# Editing a minibinder against a bacterial cytoplasmic protein

The target was a cytoplasmic protein from bacteria.

Target sequence: MTPEVSALDKALAKVCELCPVCLHARYHQQGVVFEFVRNVERDICPFCKAYERVHGKKSHERRQPCRR

Starting binder: DFEEEMEEFMEFLEELFEELAKEPSLSKKAKRKVGTDISFFIHFEILYTAVKEGVDSLEEATRRLAKSKEFRERIKARFKEKLEEAKQQQQQQ

All structures and binding outcomes here were predicted by computer, and none was measured.

## E14->D, F17->L and H43->K

Following E14->D, F17->L and H43->K, the binder was predicted to hold the target about as tightly as its parent, the starting design. In binder helix 1, the shorter D14 lost hydrogen bonds to the backbone of target V32 and V33, while L17 kept target V33 but lost V32 and F36. In helix 2, K43 added a salt bridge to target E41. Gains and losses may have cancelled, and the parent stayed.

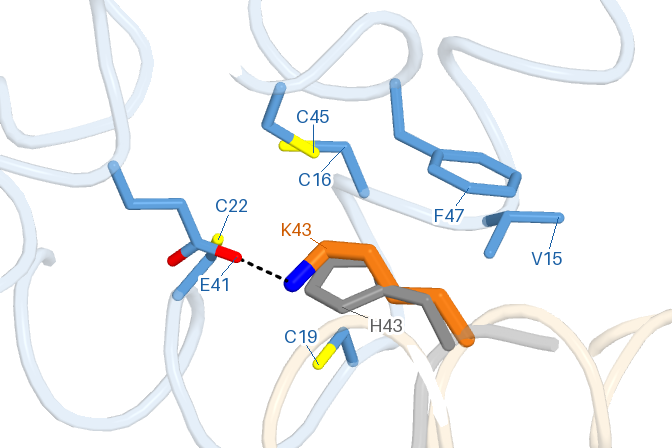
H43->K near target C19, E41 and F47, with the old side chain gray, the new one orange and target residues blue. The close-ups each come from a single predicted structure, whose polar contacts are dashed; the discussion ignores those that don't recur across predictions.

## I46->L

With I46->L, predicted affinity did not depart from the parent's. Isoleucine in binder helix 2 had rested on target C19, and leucine touched V15 as well. Either hydrophobic shape seemed to suit this spot, and the edit was not kept.

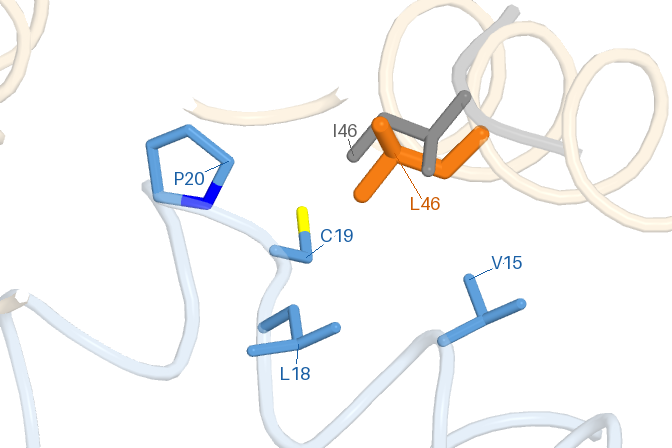
I46->L beside target V15 and C19.

## T36->M and E59->P

T36->M and E59->P were expected to strengthen the complex. In binder helix 2, threonine had touched only target I44, whereas the long, flexible methionine also reached F36, V40 and E41, plausibly covering more nonpolar surface. In helix 3, proline lay against target L18 as glutamate had. The contacts pointed to methionine, though the pair was not separated here. This mutant became the parent.

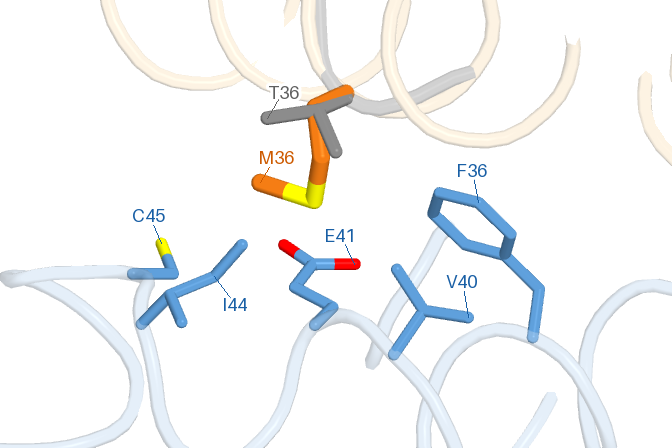
T36->M among target F36, V40, E41 and I44.

## L13->I

L13->I left modelled binding steady. Leucine in binder helix 1 had covered target P20 and V21, while isoleucine, branching closer to the backbone, met only P20. The lost contact apparently mattered little, and the parent was retained.

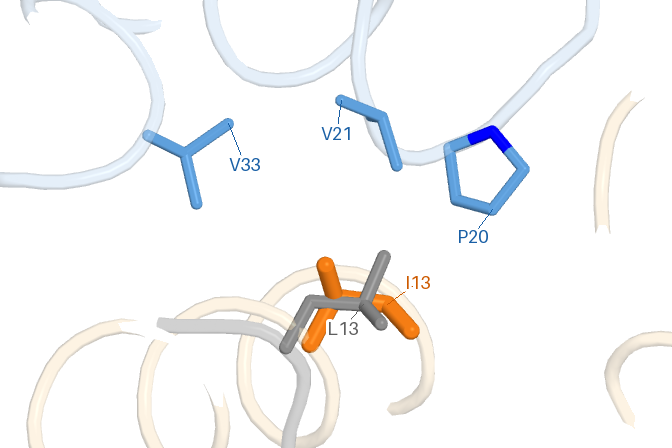
L13->I next to target P20 and V21.

## H43->K

Following H43->K alone, the binder was predicted to grip the target more tightly. Lysine preserved histidine's contacts with target V15, C19 and F47, added C45, and formed a salt bridge with E41. It likely fitted because its hydrocarbon stem could lie along nonpolar residues while its charged tip met the acid.

This mutant became the parent. The result also suggested that the helix 1 edits in the first mutant had masked a benefit from lysine.

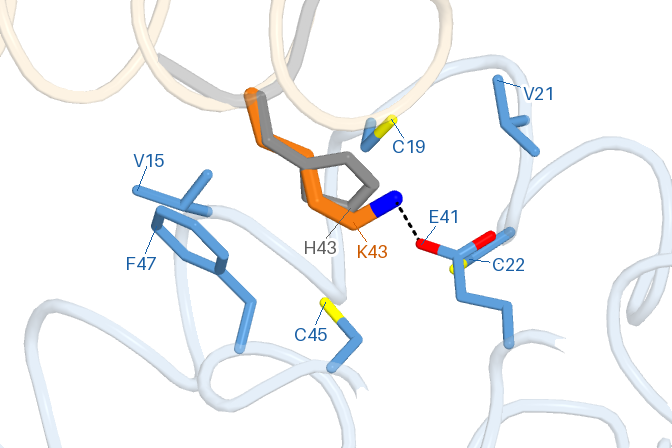
H43->K with target V15, C19, E41, C45 and F47.

## E14->D and F17->S

For E14->D with F17->S, predicted affinity declined from the parent's. Binder D14 hydrogen-bonded to target H24 instead of the backbone of V32 and V33. Binder F17 had spread its ring over target V32, V33 and F36, but the small, polar serine touched only V32. Uncovering that hydrophobic patch was a likely cost, although either edit could have contributed. Both were dropped.

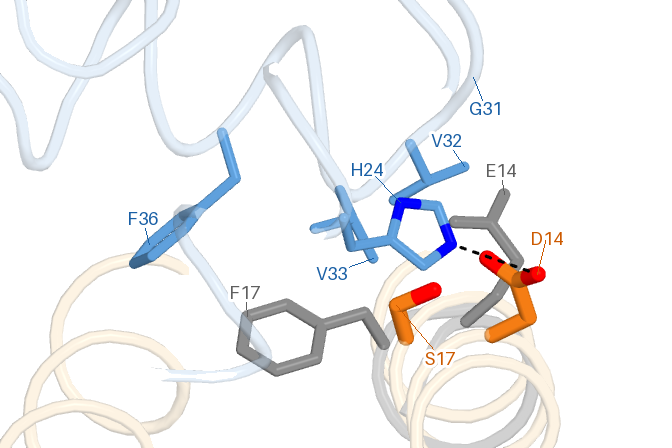
E14->D and F17->S near target H24, V32, V33 and F36.

## R32->F, M36->K and I42->R

R32->F, M36->K and I42->R were expected to weaken the complex severely. The mutant could not be placed reliably on the target, so its new contacts were unknown.

In the parent's helix 2, R32 had touched target V40, M36 had covered F36, V40, E41 and I44, and I42 had met P20. Putting charges at two largely hydrophobic contacts may have disrupted the fit, but no single edit could be blamed. The parent stayed.

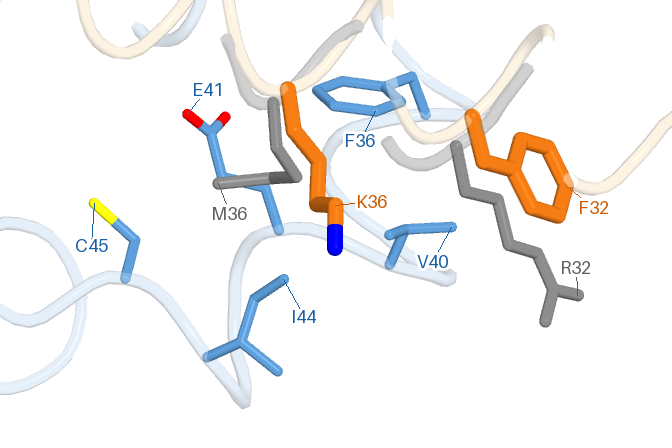
M36->K and R32->F with target F36, V40, E41 and I44.

## L47->A

After L47->A, binding held level in the model. Leucine in binder helix 2 had touched target V15 and F47, and alanine retained only F47. A bulky side chain seemed dispensable here, but the edit was not adopted.

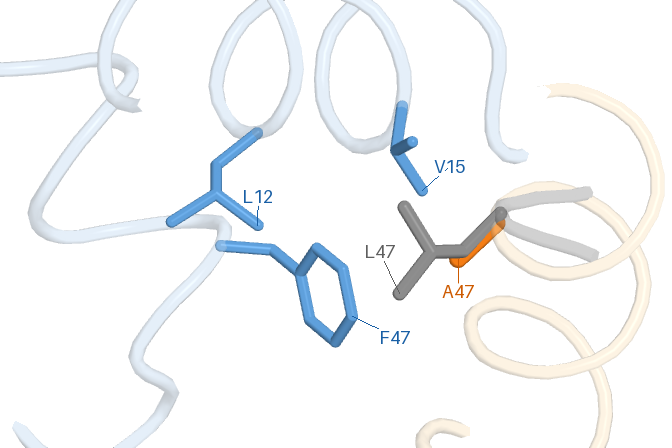
L47->A near target V15 and F47.

## E3->D, F9->I and F40->Y

Following E3->D, F9->I and F40->Y, the binder was predicted to bind more tightly. In helix 1, D3 settled against target Y27, which glutamate had only grazed, and I9 took over the contact with target P20. In helix 2, Y40 kept an aromatic ring on target C45 and P46 but lost F47. These modest shifts did not clearly explain the gain. All three edits went into the new parent.

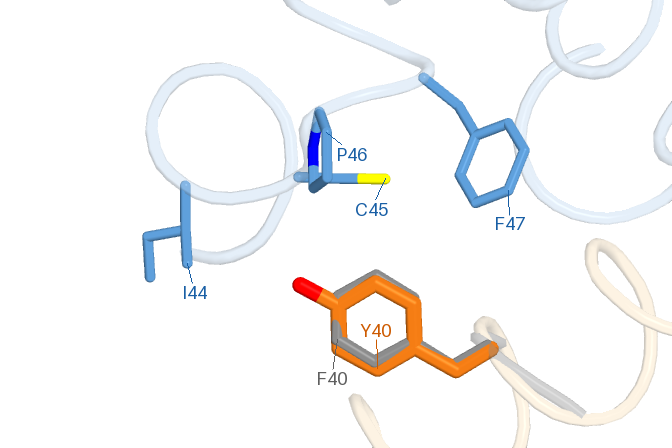
F40->Y beside target C45, P46 and F47.

## D3->S

With D3->S, computed affinity stayed close to the parent's. Serine, near the start of binder helix 1, lost aspartate's contact with target Y27 and found no lasting replacement. That contact was therefore an unlikely source of the preceding gain. The parent kept D3.

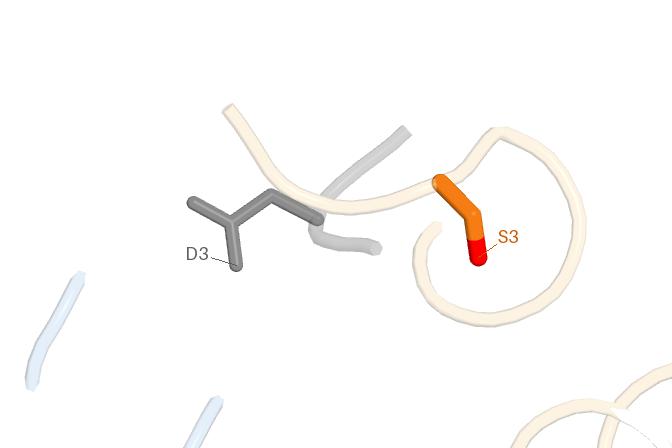
D3->S, with the old binder laid onto the new pose and no target residue close enough to draw.

## S39->A and P59->E

S39->A and P59->E were expected to leave the complex about as strong as before. Alanine in binder helix 2 could not make serine's hydrogen bond to target E41. The restored glutamate in helix 3 kept target L18 and formed a salt bridge with K14. One polar interaction might have offset the other, or neither mattered much. Neither edit was kept.

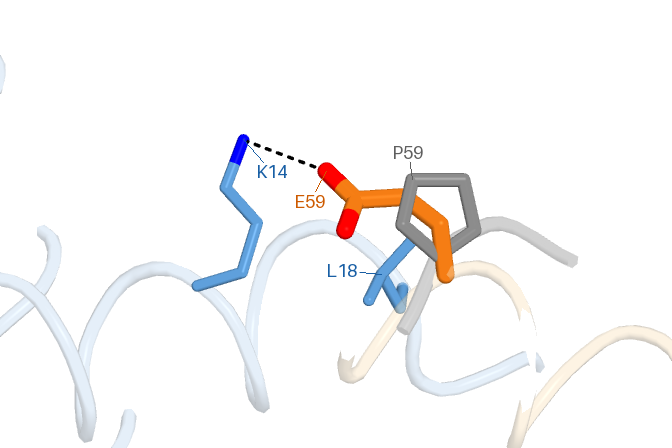
P59->E near target K14 and L18.

## P59->E and E85->K

Pairing P59->E with E85->K left modelled binding steady. Binder E59 again bridged to target K14. Position 85, in binder helix 4, had no stable target contact with either charge, which probably made the reversal harmless. The parent remained.

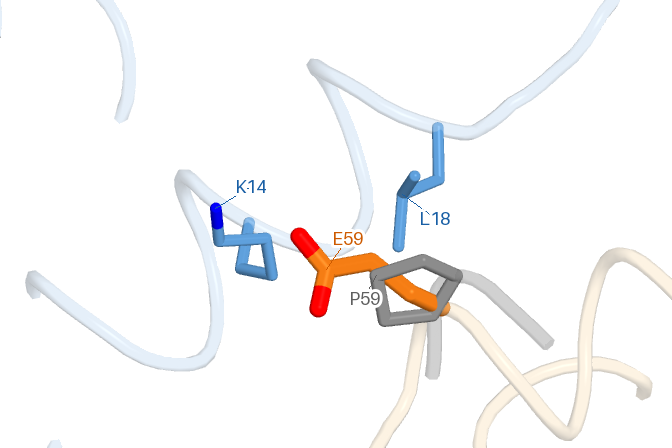
P59->E, from the mutant also carrying E85->K, with target K14 and L18.

## P59->E

Following P59->E alone, the binder was predicted to bind about as tightly as the parent, which kept its proline. The salt bridge to target K14 returned without benefit, perhaps because water competed for both charges.

In hindsight, M36 was the likelier source of the gain when it arrived with P59. The hydrogen bond from binder S39 also looked dispensable, since E59 offered no evident gain to hide its loss.

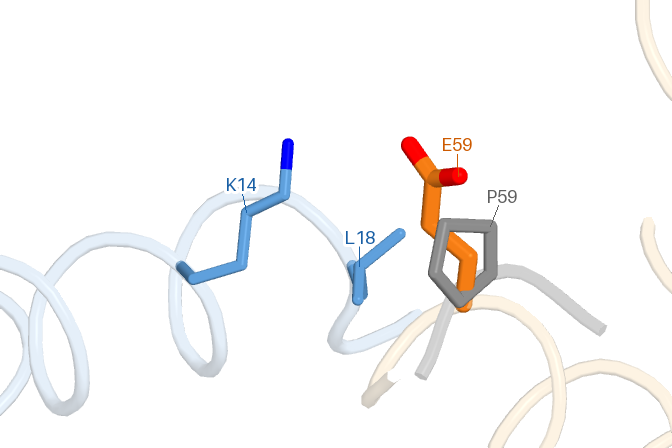
P59->E alone beside target K14 and L18.

## E4->W and E14->T

For E4->W with E14->T, predicted affinity showed no real change. In binder helix 1, neither glutamate nor tryptophan at position 4 engaged the target consistently. T14 gave up the backbone hydrogen bonds to target V32 and V33 and bonded to H24 instead. Position 14 thus seemed adaptable, pointing toward F17->S as the larger cost in the earlier pair. The parent stayed.

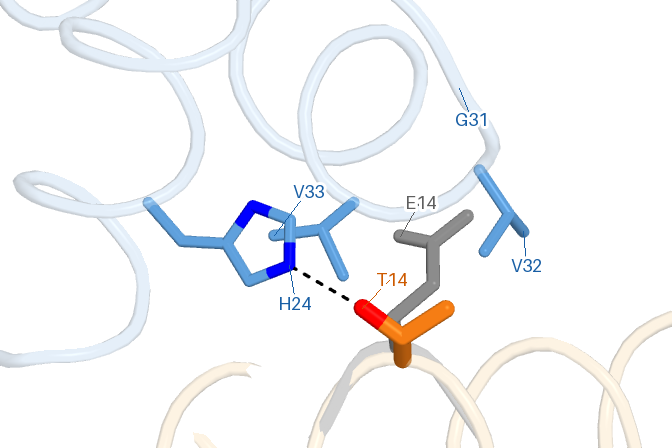
E14->T near target H24, G31, V32 and V33.

## K28->T

K28->T was expected to leave the strength of the complex essentially unchanged. Neither side chain at this position in binder helix 2 made lasting contact with the target, so removing the charge probably disturbed little. The edit was not kept.

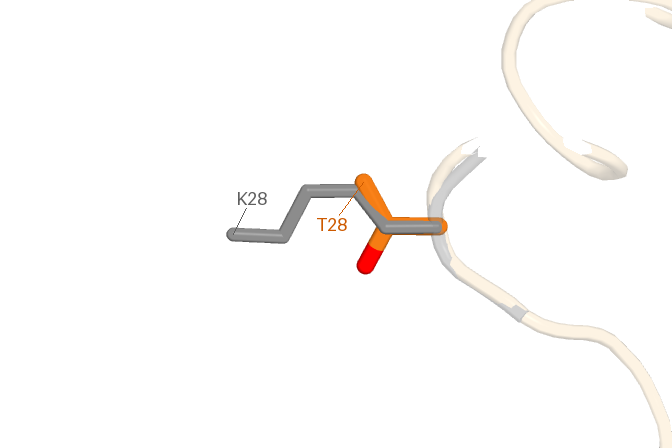
K28->T, with no target residue close enough to draw.

## E4->I, E18->Q and I46->S

With E4->I, E18->Q and I46->S, modelled binding dropped. Binder position 4 remained out of contact, and Q18 touched target V32 as glutamate had. Binder I46 had covered target V15 and C19, but serine lost C19, and neighboring binder L47 lost V15. Since leucine had been tolerated at 46, losing hydrophobic bulk was the likeliest cause, though it was not tested alone. All three edits were discarded.

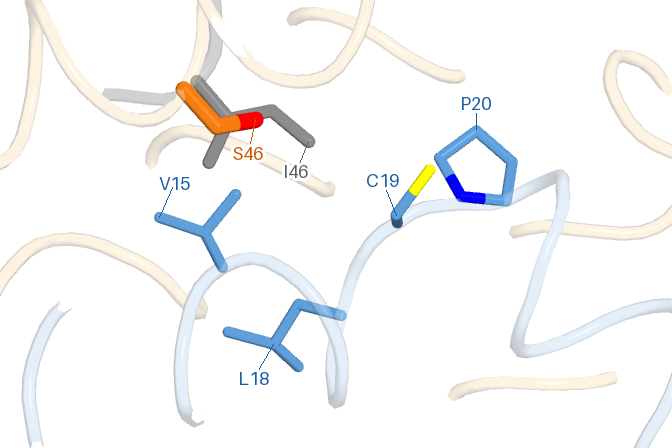
I46->S beside target V15 and C19.

## The final design

The best design carried E3->D, F9->I, T36->M, F40->Y, H43->K and E59->P. It was predicted to bind far better than the starting design, with a confidently modelled interface.

Final binder: DFDEEMEEIMEFLEELFEELAKEPSLSKKAKRKVGMDISYFIKFEILYTAVKEGVDSLPEATRRLAKSKEFRERIKARFKEKLEEAKQQQQQQ

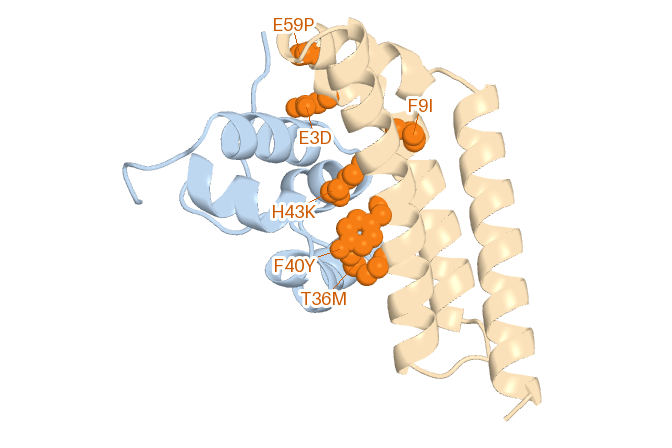
The whole final complex, with the target pale blue, the binder pale orange and side chains that differ from the start as orange spheres.

## What this target wants from a binder

The predictions favored a largely hydrophobic face on binder helices 1 and 2. Binder M6, I9, M10, L13 and I42 gathered around target P20, while F17 covered target V32, V33 and F36. Methionine suited binder position 36, over target F36 and V40, and isoleucine or leucine suited 46, against V15 and C19. An aromatic ring at binder 40 lay on target C45 and P46.

The clearest single preference was lysine at binder 43, combining nonpolar contact with a salt bridge to target E41. A salt bridge to target K14 brought no predicted gain, and binder positions 3, 4, 14, 28, 39, 47, 59 and 85 tolerated substitutions.

The predictions argued against small polar residues at binder 17 and 46, and against positive charges at 36 and 42 alongside phenylalanine at 32. Each of those warnings came from combined edits, so individual blame remained uncertain.